The target is a WYL domain-containing protein from Methylobacteriaceae.

Target sequence: MGFRRFHPGDGPSSRSRRAPAPASDGGVRSVWRTLPLEGRFEVVYEDARGAWTTRTLDARELRLGPGRTLLGGIDRAHGLYRGLRADRIRRLTEPASGTRIETGILDWLLVHAEAQRKARSARIPRRAA

Starting minibinder: MSKKFKFLSRRKIRLFIRIQQIERAIYKANGGRISPKTERIFQRLRRALFTEEELAEFYEKFN

A model of the two together, with the target as the first chain:
Amino acid sequence: MGFRRFHPGDGPSSRSRRAPAPASDGGVRSVWRTLPLEGRFEVVYEDARGAWTTRTLDARELRLGPGRTLLGGIDRAHGLYRGLRADRIRRLTEPASGTRIETGILDWLLVHAEAQRKARSARIPRRAA
Amino acid sequence: MSKKFKFLSRRKIRLFIRIQQIERAIYKANGGRISPKTERIFQRLRRALFTEEELAEFYEKFN
């Protein structure tokens, strides 16, 4: 048993335990985390200019940064990966479940990602040590 | 571009757009789909060429 460090492979995010470790990231210290999130969502999105569009996003992750969270995935209408700011999403619909949310969208996304993480952990076959 | 950017240079903005153009072209060439392996390649490419702050800045100003 050589490894007693409890720095997992960033379970839901980086290995940061909440320590604000200084990171030389091009001279700007920013702490970003990625949480896996899978699902197909219809998103009513208000861009920086105030224009509202409806997009279908095949979600892949949440990207958690200082003061913002991005919903990352493939924008099917344009064939591009996009990062949509959660605070600019005006409506989120999951067609498979019929879920429709217009408030608390960031919280919902975080809970949903955590639920998926827990479900994945419960499905992983136990390895005999 | 008249806007002030904290992280992105004009050269990096053009590079990001070029990568998007390539990604879209592959999407169109494959009948409107991108394989999971191709998705991962583009994600690795973007993360190798841009910091997380640069990526977020692009998405916020050009989405």

All structures and outcomes here are computed predictions, and none has been checked by experiment.

## Design 1: position 27

Changing tyrosine 27 to phenylalanine, in the binder's first helix, puts the design ahead of the starting sequence in the prediction. Tyr27 hydrogen-bonds to the backbone of target Arg76 and rests against Gly79. Phe27, lacking the hydroxyl, simply lies against both, which suggests that the hydrogen bond is dispensable. This design becomes the template, the best so far and the basis for further substitutions.

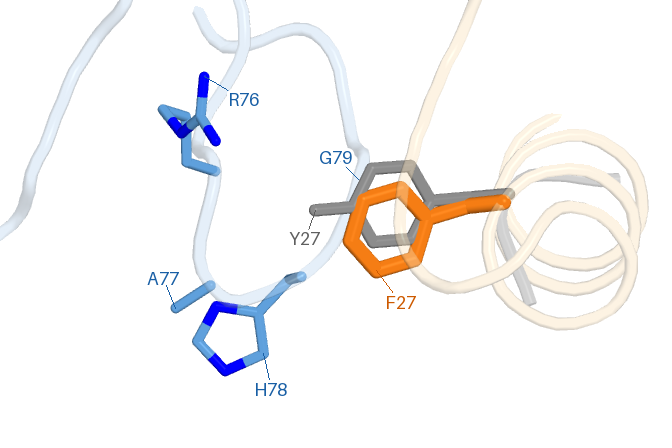
Tyrosine 27 to phenylalanine beside target Arg76 and Gly79, with the old side chain gray, the new one orange and target residues blue. Throughout, dashed lines are the polar contacts of just the one model drawn; the discussion ignores those that don't recur across predictions.

## Design 2: position 63

Asparagine 63 to glutamine, at the binder's C-terminus, comes out behind. Asn63 hydrogen-bonds to the backbone of target Gly83 and touches Arg82 and Leu84. Glutamine, one methylene longer, engages target Tyr45 instead, and binder Glu60 loses its backbone hydrogen bond with target Arg88. The template keeps Asn63.

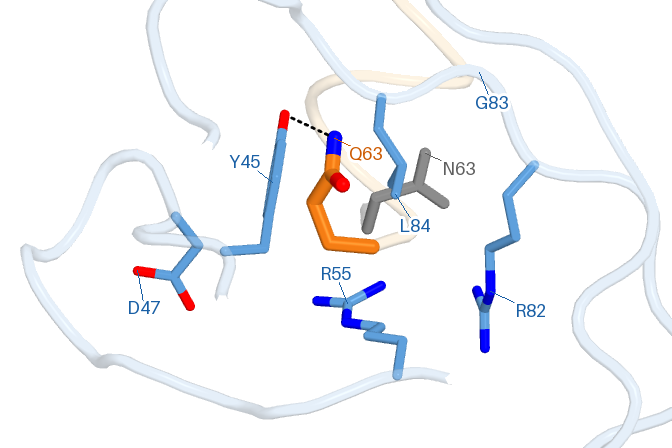
Asparagine 63 to glutamine near target Tyr45 and Gly83, with the old binder overlaid on the new pose.

## Design 3: positions 27 and 60

Phenylalanine 27 to tyrosine is paired with glutamate 60 to aspartate, in the third helix, and the design falls far behind. Tyr27 regains its hydrogen bond. The shorter Asp60 forms salt bridges with target Arg85 and Arg88, but gives up Arg68 and the backbone hydrogen bond with Arg88. Binder Gln43 also loses its hydrogen bond to target Glu61. Lost reach may matter, though the aspartate is not tested alone. Neither substitution is kept.

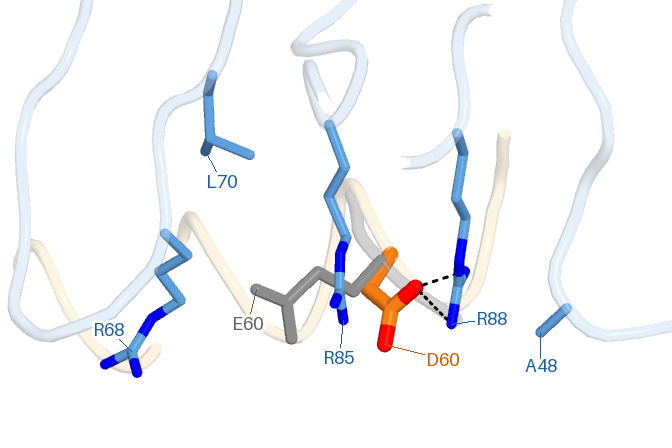
Glutamate 60 to aspartate among target Arg68, Arg85 and Arg88.

## Design 4: position 23

Glutamate 23 to asparagine, in the first helix, trails the template and is dropped. Both side chains only graze the target around Gly79 and Tyr81, so direct contacts explain little. The cost may be indirect, since binder Gln20 leaves target Leu80 and binder Asn63 leaves target Arg82.

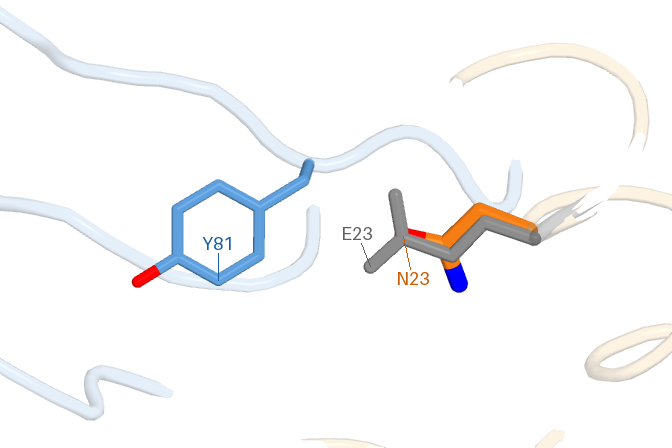
Glutamate 23 to asparagine near target Tyr81, with the old binder overlaid on the new pose.

## Design 5: position 36

With proline 36 to arginine, in the second helix, the design comes out ahead. Proline makes no lasting contact, whereas the long, positive arginine forms a salt bridge with target Glu38 and lies against Arg60. These gains appear to outweigh any repulsion between the arginines. The template now carries Phe27 and Arg36.

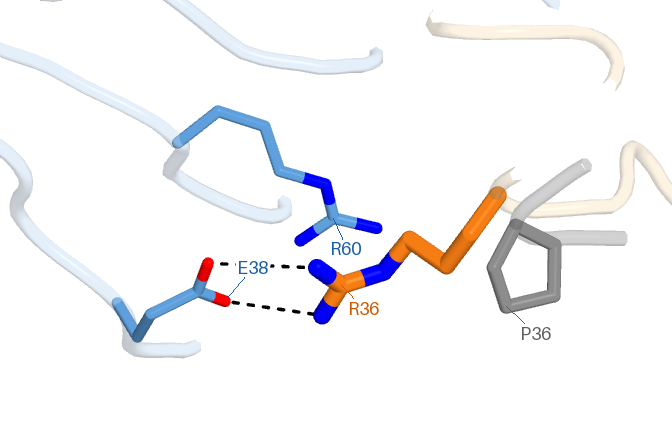
Proline 36 to arginine beside target Glu38 and Arg60.

## Design 6: position 27

Phenylalanine 27 to valine lands behind in the prediction. In the current template the ring covers target His78 and Gly79, while valine reaches only Gly79. A small branched side chain probably spans too little of this loop, and Phe27 stays.

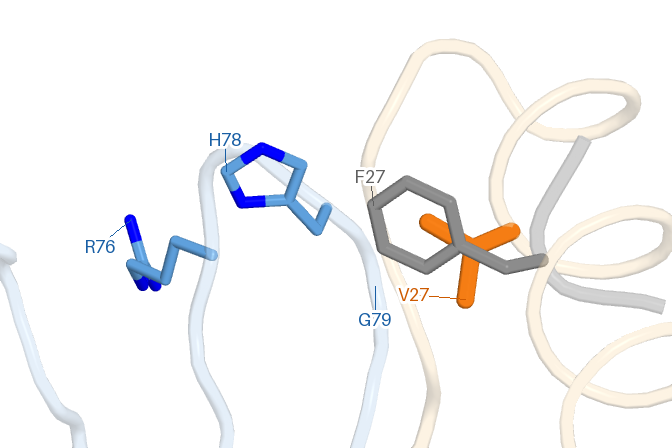
Phenylalanine 27 to valine beside target His78 and Gly79.

## Design 7: position 36

A charge reversal, arginine 36 to glutamate, comes out behind. The contacts with target Glu38 and Arg60 disappear, and binder Phe27 slips off target His78. Glutamate finds no stable partner even with Arg60 nearby, supporting the idea that pairing with Glu38 is what helps. Arg36 is retained.

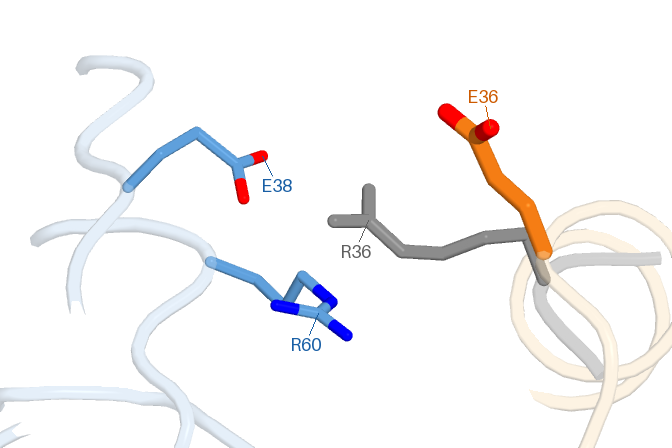
Arginine 36 to glutamate near target Glu38 and Arg60.

## Design 8: position 27

Phenylalanine 27 to tyrosine, now on its own, finishes about level with the template, which is unchanged. Tyrosine keeps the packing against target His78 and Gly79 and adds a hydrogen bond to the Arg76 backbone, while binder Asn63 trades target Leu84 for Tyr45. Phenylalanine's earlier advantage thus seems to depend on context. The result also points toward Asp60 as the liability in design 3, although that template lacks Arg36.

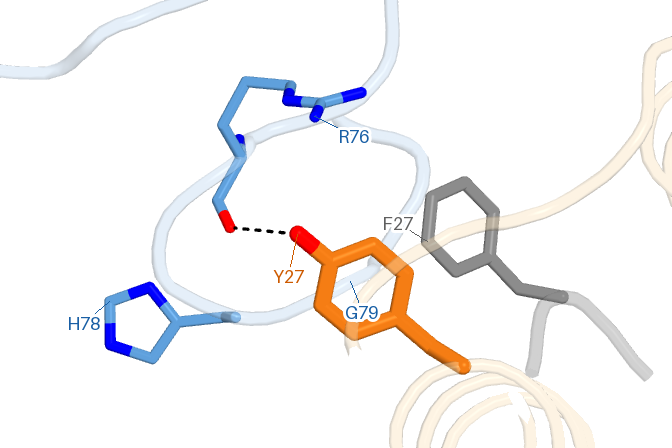
Phenylalanine 27 to tyrosine beside target Arg76, His78 and Gly79.

## Design 9: position 23

Glutamate 23 to aspartate leaves the design far behind. In this template, unlike the one for design 4, Glu23 rests against target Leu80 and hydrogen-bonds to the Tyr81 backbone. Aspartate has the same charge but merely brushes target Gly79, so length is the likely issue. Glu23 remains.

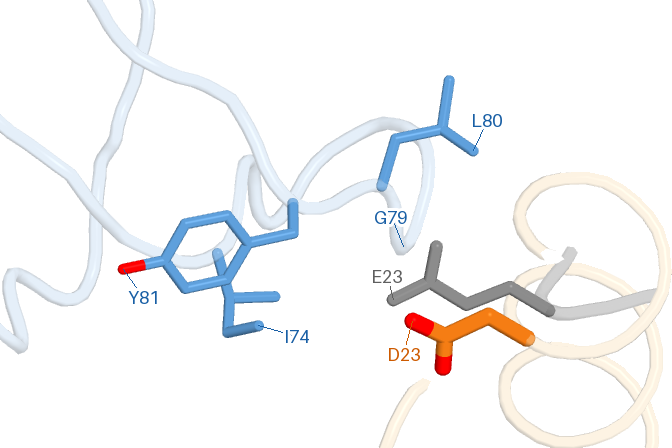
Glutamate 23 to aspartate near target Gly79, Leu80 and Tyr81.

## Design 10: positions 27 and 36

Together, phenylalanine 27 to alanine and arginine 36 to valine come out far behind. Ala27 loses target His78 and hardly reaches Gly79, while Val36 holds neither Glu38 nor Arg60 of the target. Both losses plausibly contribute, in unknown shares, and the pair is discarded.

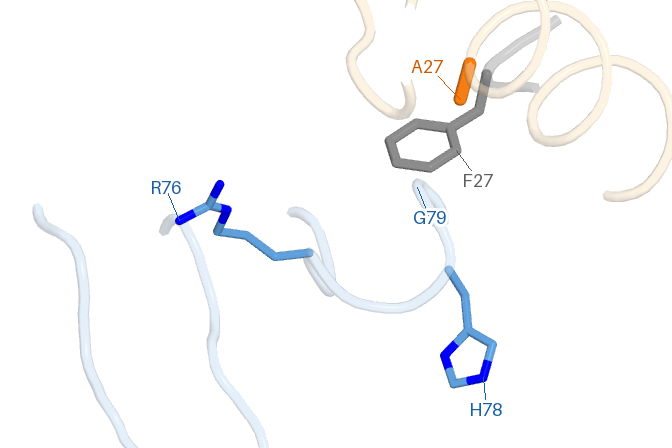
Phenylalanine 27 to alanine beside target His78 and Gly79.

## Design 11: positions 43 and 46

The second helix takes glutamine 43 to histidine and arginine 46 to lysine, and the prediction places the design far behind. His43 preserves the contact with target Tyr81 and adds a hydrogen bond to Glu61. Lys46, however, scarcely meets Tyr81, against which Arg46 had packed. Arginine's flat guanidinium group may suit that aromatic residue better, but neither substitution is isolated. The template stands.

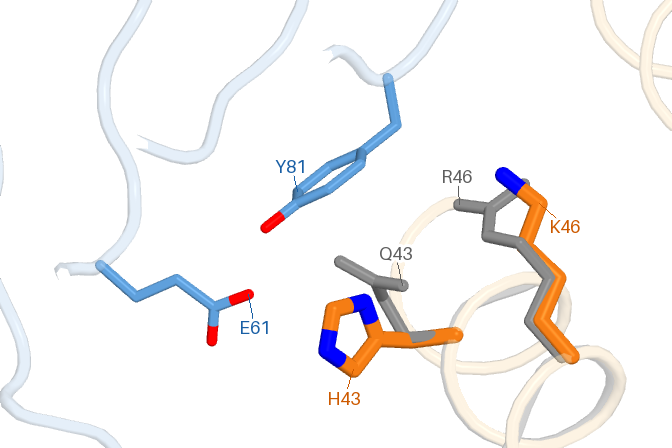
Glutamine 43 to histidine and arginine 46 to lysine near target Glu61 and Tyr81.

## Design 12: positions 23 and 43

Combining glutamate 23 to tyrosine with glutamine 43 to phenylalanine puts the design behind. Tyr23 lies against target Gly79 and Leu80 but lacks the hydrogen bond to the Tyr81 backbone, which binder Gln20 now makes. Phe43 leaves target Tyr81 and only skims Glu61. A looser hold around Tyr81 may be responsible, though contacts also shift elsewhere. Neither ring is carried forward.

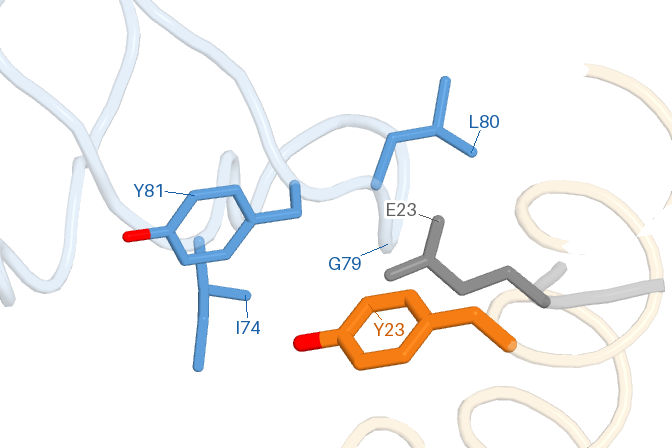
Glutamate 23 to tyrosine near target Gly79, Leu80 and Tyr81.

## Design 13: position 63

Asparagine 63 to valine falls behind and is set aside. Valine leaves target Gly83 and Leu84 for Tyr45, and binder Glu60 again loses its backbone hydrogen bond with target Arg88. Since glutamine behaves similarly, this position seems to need both asparagine's amide and its short length.

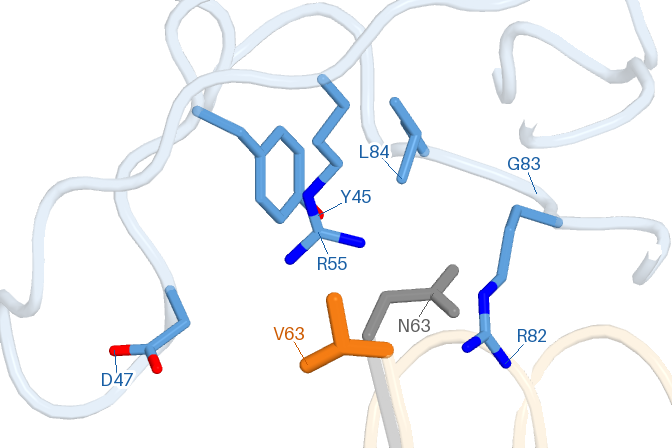
Asparagine 63 to valine near target Tyr45, Gly83 and Leu84.

## Design 14: positions 7 and 55

Phenylalanine 7 to tyrosine, in the N-terminal loop, and leucine 55 to tyrosine, in the third helix, bring the design out ahead. Position 7 has no persistent target contact either way. Leu55 only grazes target Arg63, whereas the larger Tyr55 settles against Arg63 and Leu70.

Hydrogen bonds also appear from binder Arg47, Tyr59 and Asn63 to target Thr34, Tyr81 and Ala48, respectively, although some packing on target His78 and Leu84 is lost. Tyr55 is the likelier contributor, but it is not tested alone. Both substitutions enter the template.

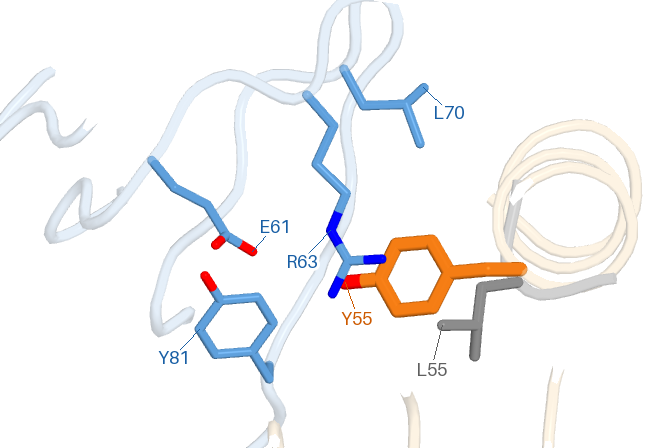
Leucine 55 to tyrosine beside target Arg63 and Leu70.

## Design 15: position 4

Lysine 4 to asparagine comes out roughly even with the template. Neither residue engages the target from the N-terminal loop, so this positive charge appears unimportant to the modelled interface. Lys4 stays.

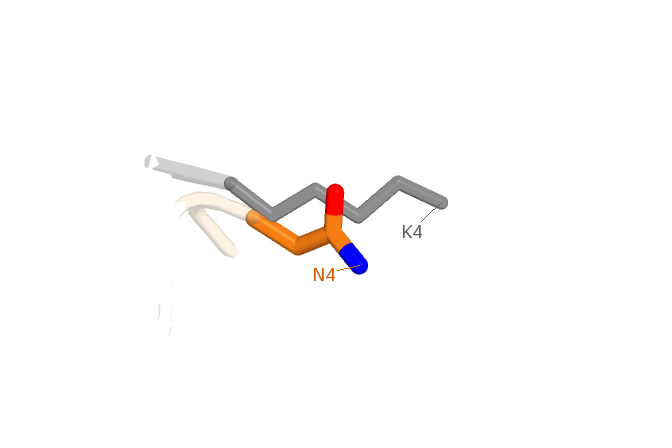
Lysine 4 to asparagine, with no target residue close enough to draw.

## Design 16: position 2

The prediction is essentially unchanged by serine 2 to alanine. This loop position has no lasting target contact with or without its hydroxyl, and the substitution is not adopted.

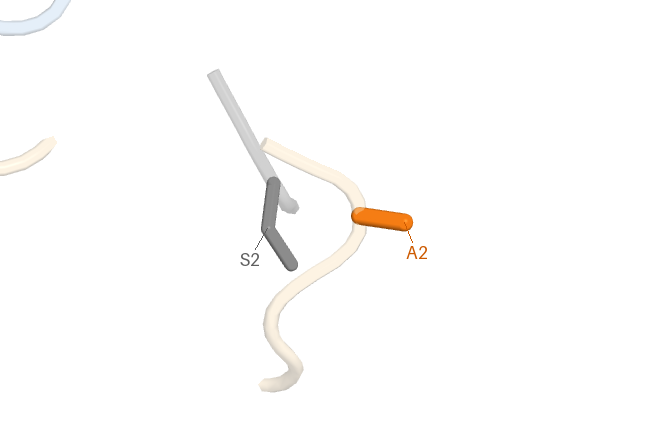
Serine 2 to alanine, with no target residue near enough to show.

## The final design and what the predictions favor

Design 14 is the best overall, far ahead of the start and with a confidently predicted interface. It carries phenylalanine 7 to tyrosine, tyrosine 27 to phenylalanine, proline 36 to arginine and leucine 55 to tyrosine.

Final sequence: MSKKFKYLSRRKIRLFIRIQQIERAIFKANGGRISRKTERIFQRLRRALFTEEEYAEFYEKFN

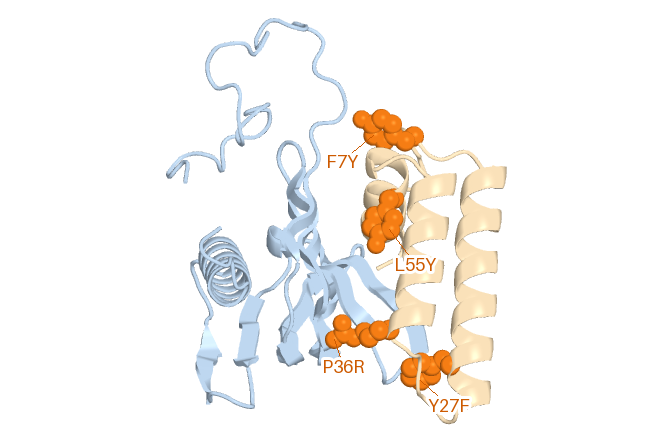
The final complex, with the target pale blue, the binder pale orange and side chains that differ from the start as orange spheres.

In the binder's first helix, the predictions favor an aromatic ring at 27 against the target's Arg76 to Gly79 stretch, and glutamate at 23. In the second, they favor arginine at 36 to pair with target Glu38, and keeping Gln43 and Arg46 together near target Tyr81. Further along, they favor asparagine at 63 by target Gly83 and, on evidence from paired substitutions, tyrosine at 55 and glutamate at 60.

Unvaried positions also carry the modelled interface. Binder Glu39, Arg47, Glu52 and Glu53 form salt bridges with target Arg60, Glu61, Arg63 and Arg68, respectively. Binder Ala56 rests on target Trp32, and binder Tyr59 lies along target Tyr81 to Gly83.

The predictions argue against small side chains at 27, an acid at 36, glutamine or valine at 63, and shortening Glu23 or, probably, Glu60. Against this target, preserving a charge does not appear sufficient if the side chain no longer reaches its partner.